User: The target is a bacterial polymerase nucleotidyl transferase domain-containing protein. How does the starting design, a 90-residue minibinder, sit on it?

Target: MPMNLQKNIREFVELLLSRKVEFLLVGGYALAFHGAARFTEDIDFLVLVSPENAAKLADLIEDFGFGELGLSKEDFLDPDQVIQLGRAPHRIDLLTGISGVGWDEAWASRIEVEFDGFLIPVIGKAALEANKQATGRPQDLADLARLRKQP

Starting design: QEFVNFAMKPKKPKTVEEYKEPYRKAYELAKKMKKKYKKKLKKEKDPEKRKEIEEDIKWLEDKMKEAEEKINANLTAAEFASIVKENYDF

Predicted starting complex, target first:
């Protein structure tokens, strides 16, 4: 697991936190915080679908310098949307939903992780396991097996 | 290296045309951003920054090529179903 966030990802996380966007770190970075790390080329954030959160995200994306990319708050009101920003290995994925667990359950069971000078909300272990079980691809099941070995 | 200014909005498609549409938008966006990065390159004098801009232009060109391949693909129903099953579940 990297000791620090890449500069541009760090700036994005700073904006998420300072603008009080409701989000959860999920995916490969979340696996790492639960002791089940593996190689990943992006950072994944689950975001709350609400008019207030969508407005914050649209403003954040514009201020981050992505205002010319055709992204709007309507994209964040769609519960089945993925938004991919930039390119690997520094790609940021914003997800309005994940399989196997809803926002309320994932949020209620989240952990708060101190990392790189931030306090980052991260999907809890059980919710991440439910997500990996529901997606069910070979990598997801391998992730699930490693997660289940952790305390 | 600096964060390339590019985005995609993939969505679980119900049809082949819905599958292809994000790639059509990605192609046009990459083309637009390539033009902007070429203008930026003309003004940049620092050799390291010029190299970074050139790498971003190449990446945008490769993205355009990838998008064209997806747009022009002749997918069978079985191939489409497999793609949806394998690539749009998070």
């Amino acid at each position: 697991m990297p000791m620090n966030l890449q500069k541009n990802i760090r700036e994005f996380v700073e904006l998420l936190l300072s603008r009080k966007v409701e989000f959860l770190l999920v995916g490969g970075y979340a696996l790492a915080f639960h002791g089940a790390a593996r190689f990943t080329e992006d950072i994944d954030f689950l975001v709350l679908v609400s008019p207030e959160n969508a407005a914050k995200l649209a403003d954040l994306i514009e201020d981050f310098g992505f205002g010319e990319l055709g992204l709007s708050k309507e994209d964040f009101l769609d519960p089945d949307q993925v938004i991919q920003l930039g390119r690997a290995p520094h790609r940021i994925d914003l997800l309005t939903g994940i399989s196997g667990v809803g926002w309320d359950e994932a949020w209620a069971s989240r952990i708060e992780v101190e990392f790189d000078g931030f306090l980052i909300p991260v999907i809890g272990k059980a919710a991440l396991e439910a997500n990996k079980q529901a997606t069910g691809r070979p990598q997801d099941l391998a992730d699930l097996a490693r997660l289940r070995k952790q305390p | 290296q600096e964060f390339v200014n590019f985005a995609m909005k993939p969505k679980k498609p119900k049809t082949v045309e819905e599958y292809k549409e994000p790639y059509r938008k990605a192609y046009e966006l990459a083309k637009k951003m390539k033009k902007k990065y070429k203008k930026k390159l003309k003004k940049e004098k620092d050799p390291e920054k010029r190299k970074e801009i050139e790498e971003d232009i190449k990446w945008l060109e490769d993205k355009m090529k990838e998008a064209e391949e997806k747009i022009n693909a002749n997918l069978t129903a079985a191939e489409f179903a497999s793609i949806v099953k394998e690539n749009y579940d998070f």

Reply: A short binder strand, Ala7 to Pro10, runs alongside the target strand around Gln84. Binder Phe3 rests among target Phe64, Phe66 and Ile92, while binder Phe90 lies against target Val82 and Leu95. The binder's first helix covers target Leu69, and several salt bridges link the chains. All structures and outcomes here are computed predictions, not experimental measurements.

User: What does Lys11Tyr do, in the loop after the binder's strand?

Reply: Predicted affinity decreases sharply. Lysine forms a salt bridge with target Asp78, whereas the tyrosine mutant has no reliable placement on the target. Losing the positive charge may be responsible.

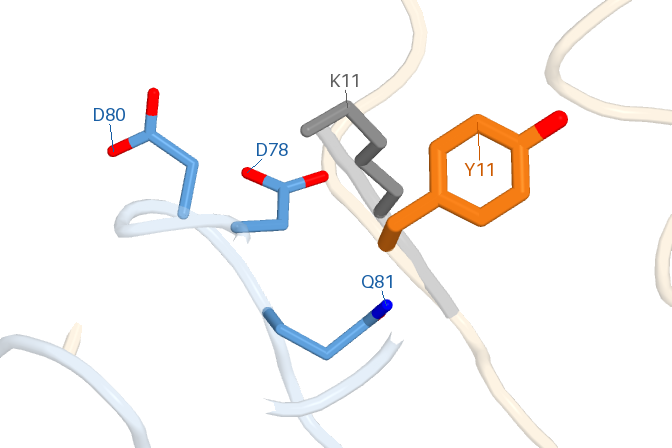
Lys11Tyr, with the old side chain gray, the new one orange, and target Asp78, Asp80 and Gln81 blue. Only one of the repeated predictions is pictured each time, with dashes for its possible hydrogen bonds; the text counts only contacts that most of the models share.

User: And Glu2Ala, near the N-terminus?

Reply: Predicted binding is essentially unchanged, so the starting design stays. Glutamate only grazes target Asn8, and alanine grazes Asn8 and Arg87. Binder Ala7 and Met33 gain contacts with target Leu71 and Leu69, respectively, without evident benefit.

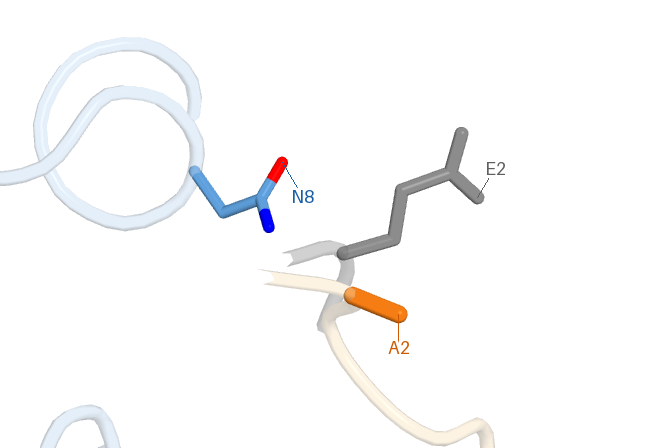
Glu2Ala beside target Asn8.

User: What about Phe90Asp, at the other end?

Reply: The calculation strongly disfavors it. Phenylalanine lies against target Val82 and Leu95, with its backbone hydrogen-bonded to target Asn131. With aspartate, no convincing complex emerges, probably because a charge suits that hydrophobic patch poorly.

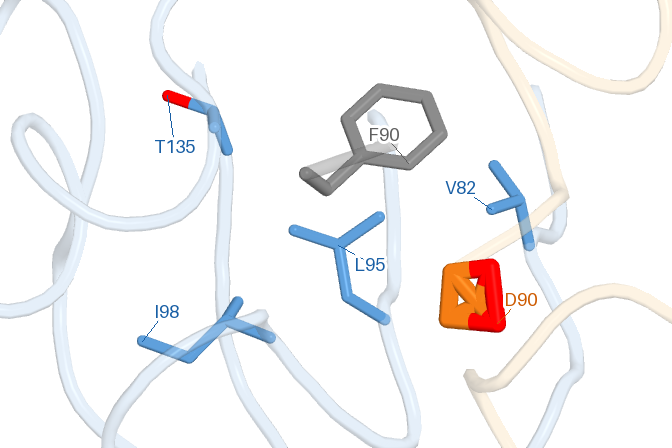
Phe90Asp laid onto the earlier pose, with target Val82, Leu95, Ile98 and Thr135.

User: How does Phe6Met fare, just before the strand?

Reply: This mutant is predicted to bind far more weakly. Phe6 shares a backbone hydrogen bond with target Gly86, and the mutant cannot be placed with confidence. Methionine could make the same bond, so that contact does not explain the loss.

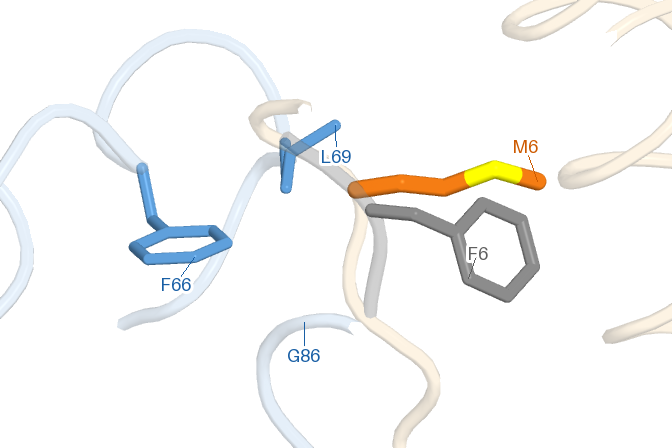
Phe6Met near target Phe66, Leu69 and Gly86.

User: What happens with Lys11His?

Reply: It underperforms the starting design in silico. Histidine touches target Asp80, but the salt bridge to target Asp78 becomes a hydrogen bond, and binder Val4 loses contact with target Gly86. A mostly neutral side chain seems a poorer partner for this acidic loop.

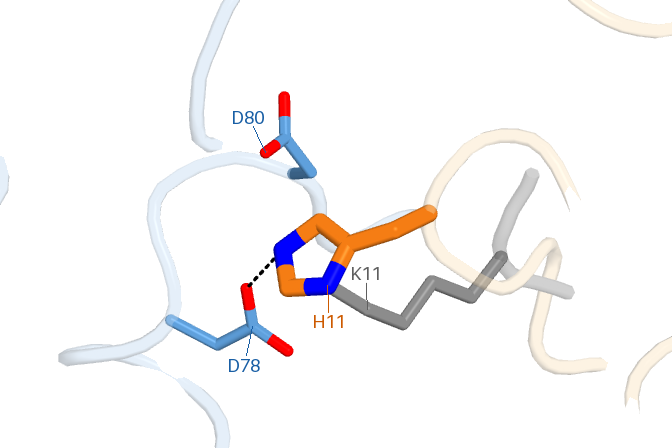
Lys11His with target Asp78 and Asp80, the old binder laid onto the new pose.

User: And Leu29Ala, in the first helix?

Reply: By the model, it is much less likely to bind. Leucine sits against target Leu69, and the mutant has no dependable bound arrangement. Alanine is probably too short to maintain that hydrophobic contact.

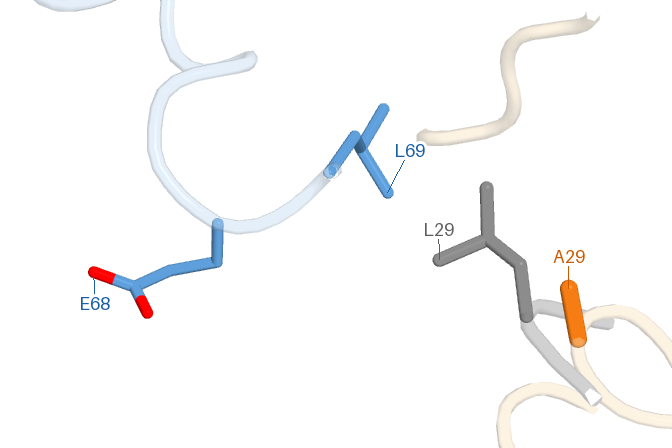
Leu29Ala near target Glu68 and Leu69.

User: What about Leu29Phe?

Reply: Predicted affinity falls steeply here too. Where leucine meets target Leu69, phenylalanine leaves the binder's placement uncertain. Since both smaller and larger hydrophobic residues lose, leucine's particular size and shape appear to matter.

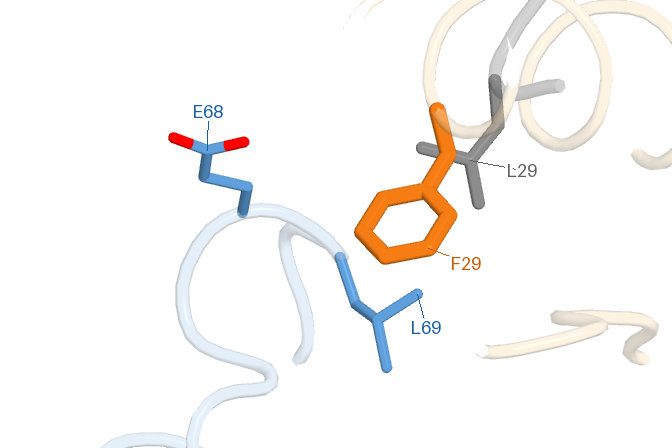
Leu29Phe near target Glu68 and Leu69.

User: What does Pro10Lys do, at the end of the strand?

Reply: It is predicted to bind much more tightly and becomes the running best. Proline touches target Val82 and Gln84, with its backbone bonded to target Gln81. Lysine still touches Gln84 and now hydrogen-bonds backbone to backbone with Val82. Proline lacks an amide hydrogen, so the gain plausibly reflects better strand pairing more than added charge. Nearby, binder Lys11 gains a hydrogen bond to the backbone of target Pro79, while binder Lys9 loses one to target Gly70.

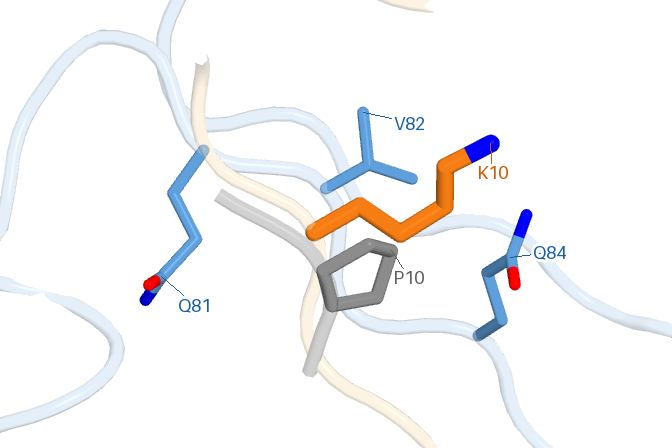
Pro10Lys alongside target Gln81, Val82 and Gln84.

User: With Lys10 in place, how does Phe3Met fare?

Reply: Predicted affinity increases, and Met3 joins Lys10 in the running best. Both side chains nestle against target Asn8, Phe64, Phe66 and Ile92, but methionine trades target Ile9 and His90 for Leu85 and Gly86, and its backbone bonds to Asn8. A flexible hydrophobic chain may fit this pocket better than a rigid ring. The backbone of binder Gln1 also switches from target Asn8 to Gln6, and that of binder Phe90 gains a bond to target Ser99.

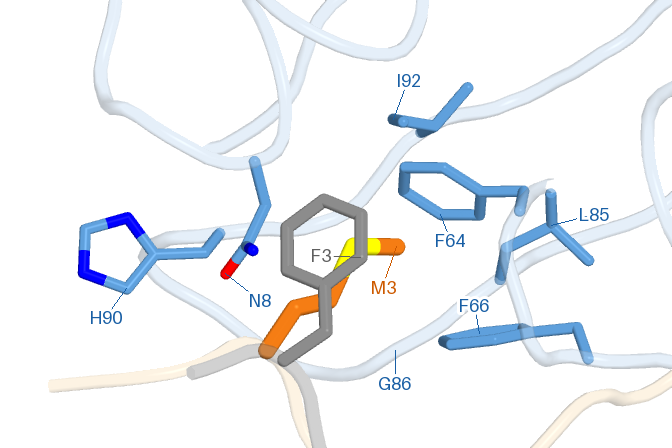
Phe3Met among target Asn8, Phe64, Phe66, Leu85, Gly86, His90 and Ile92.

User: And Met3Ser?

Reply: The calculation disfavors it against the running best. Serine hydrogen-bonds to the backbone of target Arg87 but gives up methionine's packing, probably being too small and polar for the pocket. Binder Lys11 also loses its bond to target Pro79.

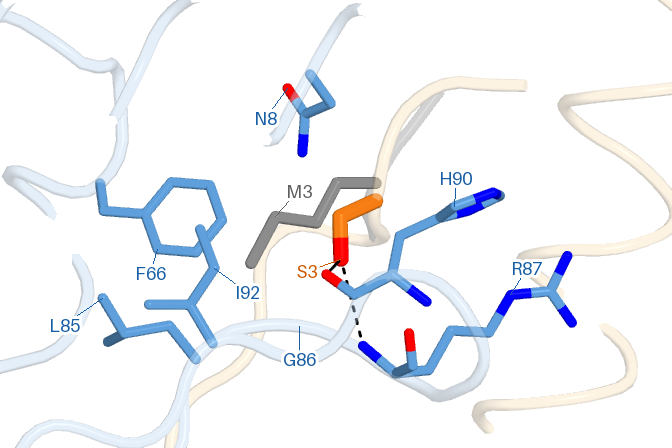
Met3Ser with target residues including Phe66, Leu85, Arg87 and Ile92.

User: What about Lys32Tyr, in the first helix?

Reply: It ties with the running best in silico and is not kept. Lysine hydrogen-bonds to the backbone of target Glu68, and tyrosine also bonds to that residue, apparently an even exchange.

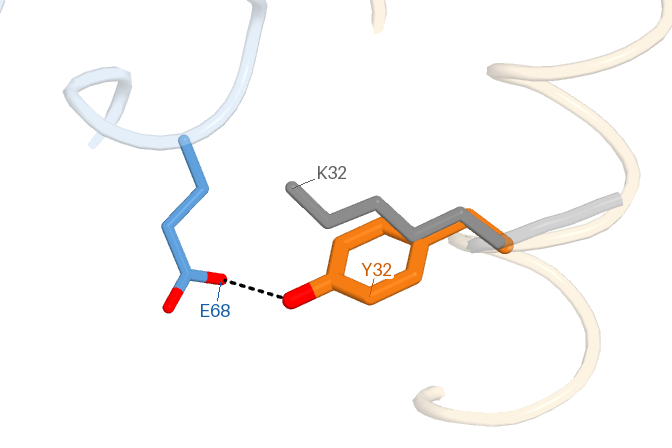
Lys32Tyr beside target Glu68.

User: How does Asn5Gly do, in the N-terminal loop?

Reply: Predicted affinity holds about level, so Asn5 stays. Asparagine bonds to the backbone of target Gly65 and rests on target Phe66 and Leu69, which glycine merely brushes. Binder Lys11 loses its bond to target Pro79 as well. These contacts seem to add little overall.

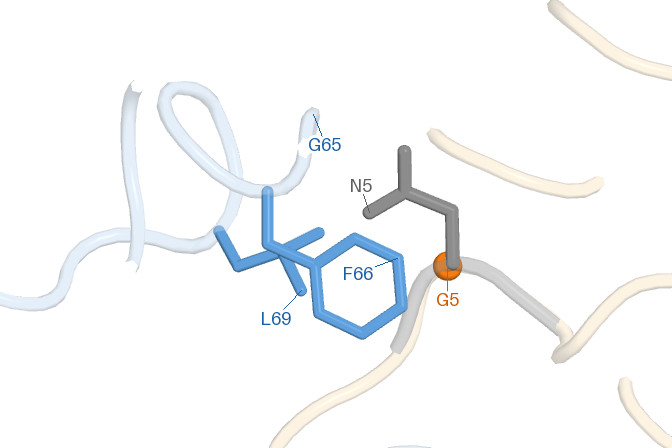
Asn5Gly near target Gly65, Phe66 and Leu69.

User: And Lys9Arg, within the strand?

Reply: The calculation has no clear preference, and Lys9 remains. Arginine trades contact with target Leu71 for Ile83 and bonds to the backbone of target Gly70. Both residues form a salt bridge with target Asp75, which may explain the tie.

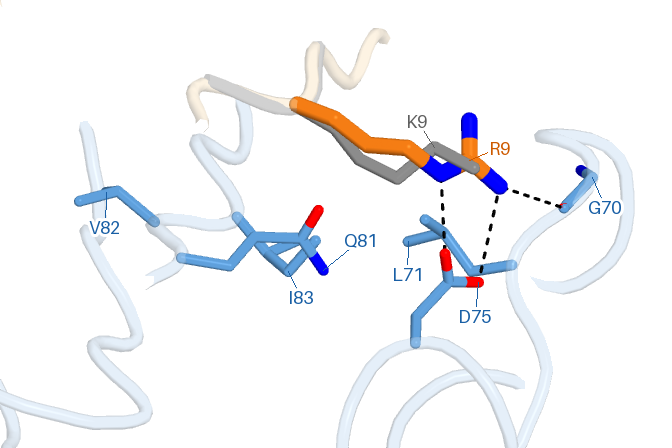
Lys9Arg with target residues including Gly70, Leu71, Asp75 and Ile83.

User: What does Glu86Gln do, in the third helix?

Reply: By the model, it is about as likely to bind, and it is not carried forward. In this pose either residue only skims target Arg137, so the negative charge probably contributes little.

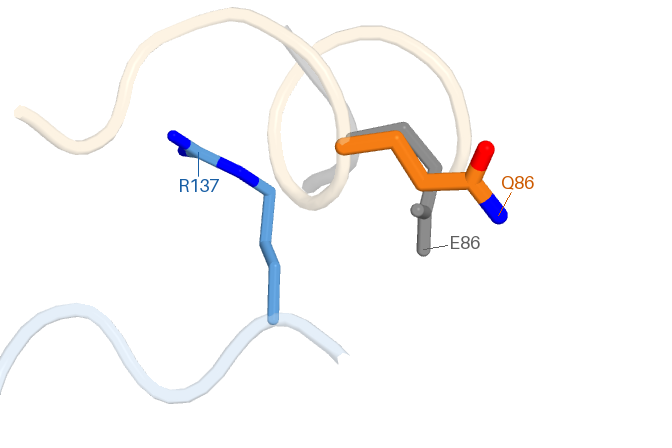
Glu86Gln near target Arg137.

User: What about Lys11Arg?

Reply: It matches the running best in silico, so lysine stays. Arginine keeps the salt bridge to target Asp78 and adds one to Asp80, with a hydrogen bond to target Gln81 in place of Pro79. Binder Lys9 regains its bond to target Gly70. Taken with tyrosine and histidine, this suggests that positive charge matters here, while further contacts add little.

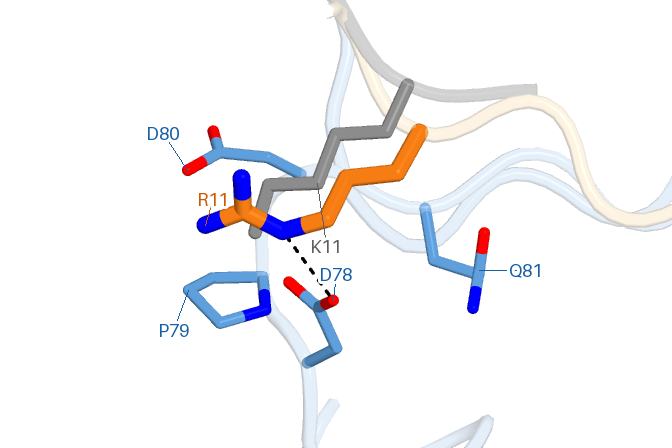
Lys11Arg beside target Asp78, Pro79, Asp80 and Gln81.

User: And Lys32Arg?

Reply: Predicted binding is much the same, and the running best stands. Both side chains donate a hydrogen bond to the backbone of target Glu68, so they appear interchangeable.

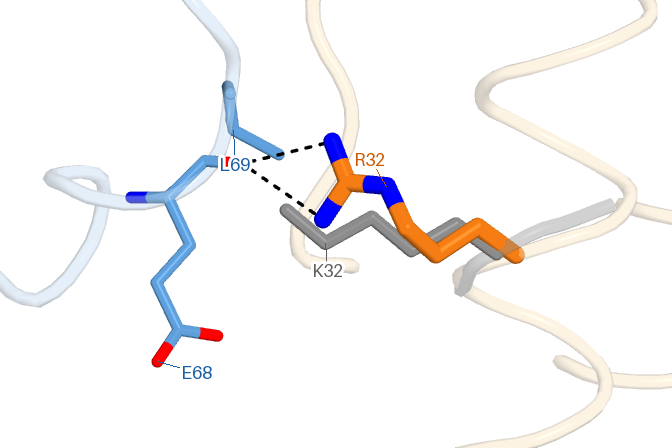
Lys32Arg near target Glu68 and Leu69.

User: How does Met3Tyr fare?

Reply: It underperforms by a wide margin in silico. Tyrosine occupies the pocket and bonds to the backbone of target His90, but lacks methionine's contacts with target Leu85 and Gly86 and its bond to Asn8. Binder Gln1 loses its bond to target Gln6. Since phenylalanine is tolerated, the added hydroxyl may be hard to accommodate.

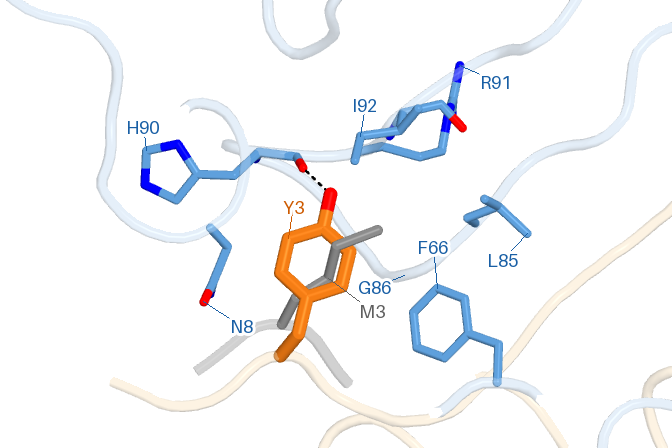
Met3Tyr with target residues including Asn8, Phe66, Leu85, Gly86 and His90.

User: What happens with Phe6Val?

Reply: Predicted affinity decreases greatly. Valine keeps the backbone bond to target Gly86 and even rests against it, but binder Gln1, Met3 and Val4 lose interactions with target Gln6, Asn8 and Gly86, respectively. Phenylalanine may support the loop's shape in a way that neither valine nor methionine does.

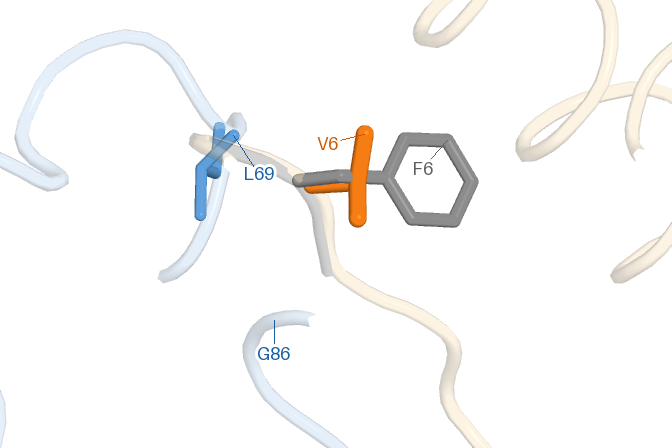
Phe6Val near target Leu69 and Gly86.

User: Which design comes out best overall?

Reply: The one carrying Pro10Lys and Phe3Met, which has a confidently modelled interface and is predicted to bind much more tightly than the start.

Final design: QEMVNFAMKKKKPKTVEEYKEPYRKAYELAKKMKKKYKKKLKKEKDPEKRKEIEEDIKWLEDKMKEAEEKINANLTAAEFASIVKENYDF

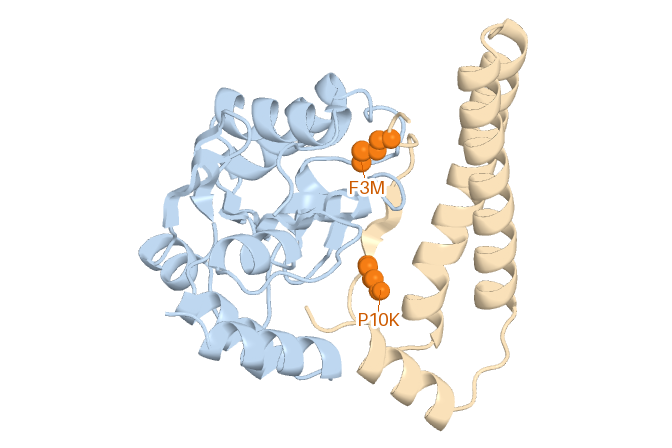
The final complex, with the target pale blue, the binder pale orange, and binder Met3 and Lys10 as orange spheres.

User: What does this target want from a binder?

Reply: The predictions favor backbone pairing from binder positions 6, 8 and 10 to target Gly86, Gln84 and Val82, with lysine preferred over proline at 10. They also favor well-fitted hydrophobic side chains: methionine at 3 in the pocket around target Phe66, leucine at 29 against target Leu69, and phenylalanine at 90 on target Val82 and Leu95. Phenylalanine is preferred at 6, for less clear reasons, and lysine or arginine at 11, facing target Asp78.

Binder positions 2, 5, 9, 32 and 86 tolerate the mutations tried, though only positive residues are compared at 9. The calculations disfavor serine or tyrosine at 3, replacing Phe6, removing the charge at 11, resizing Leu29, and putting an acid at 90.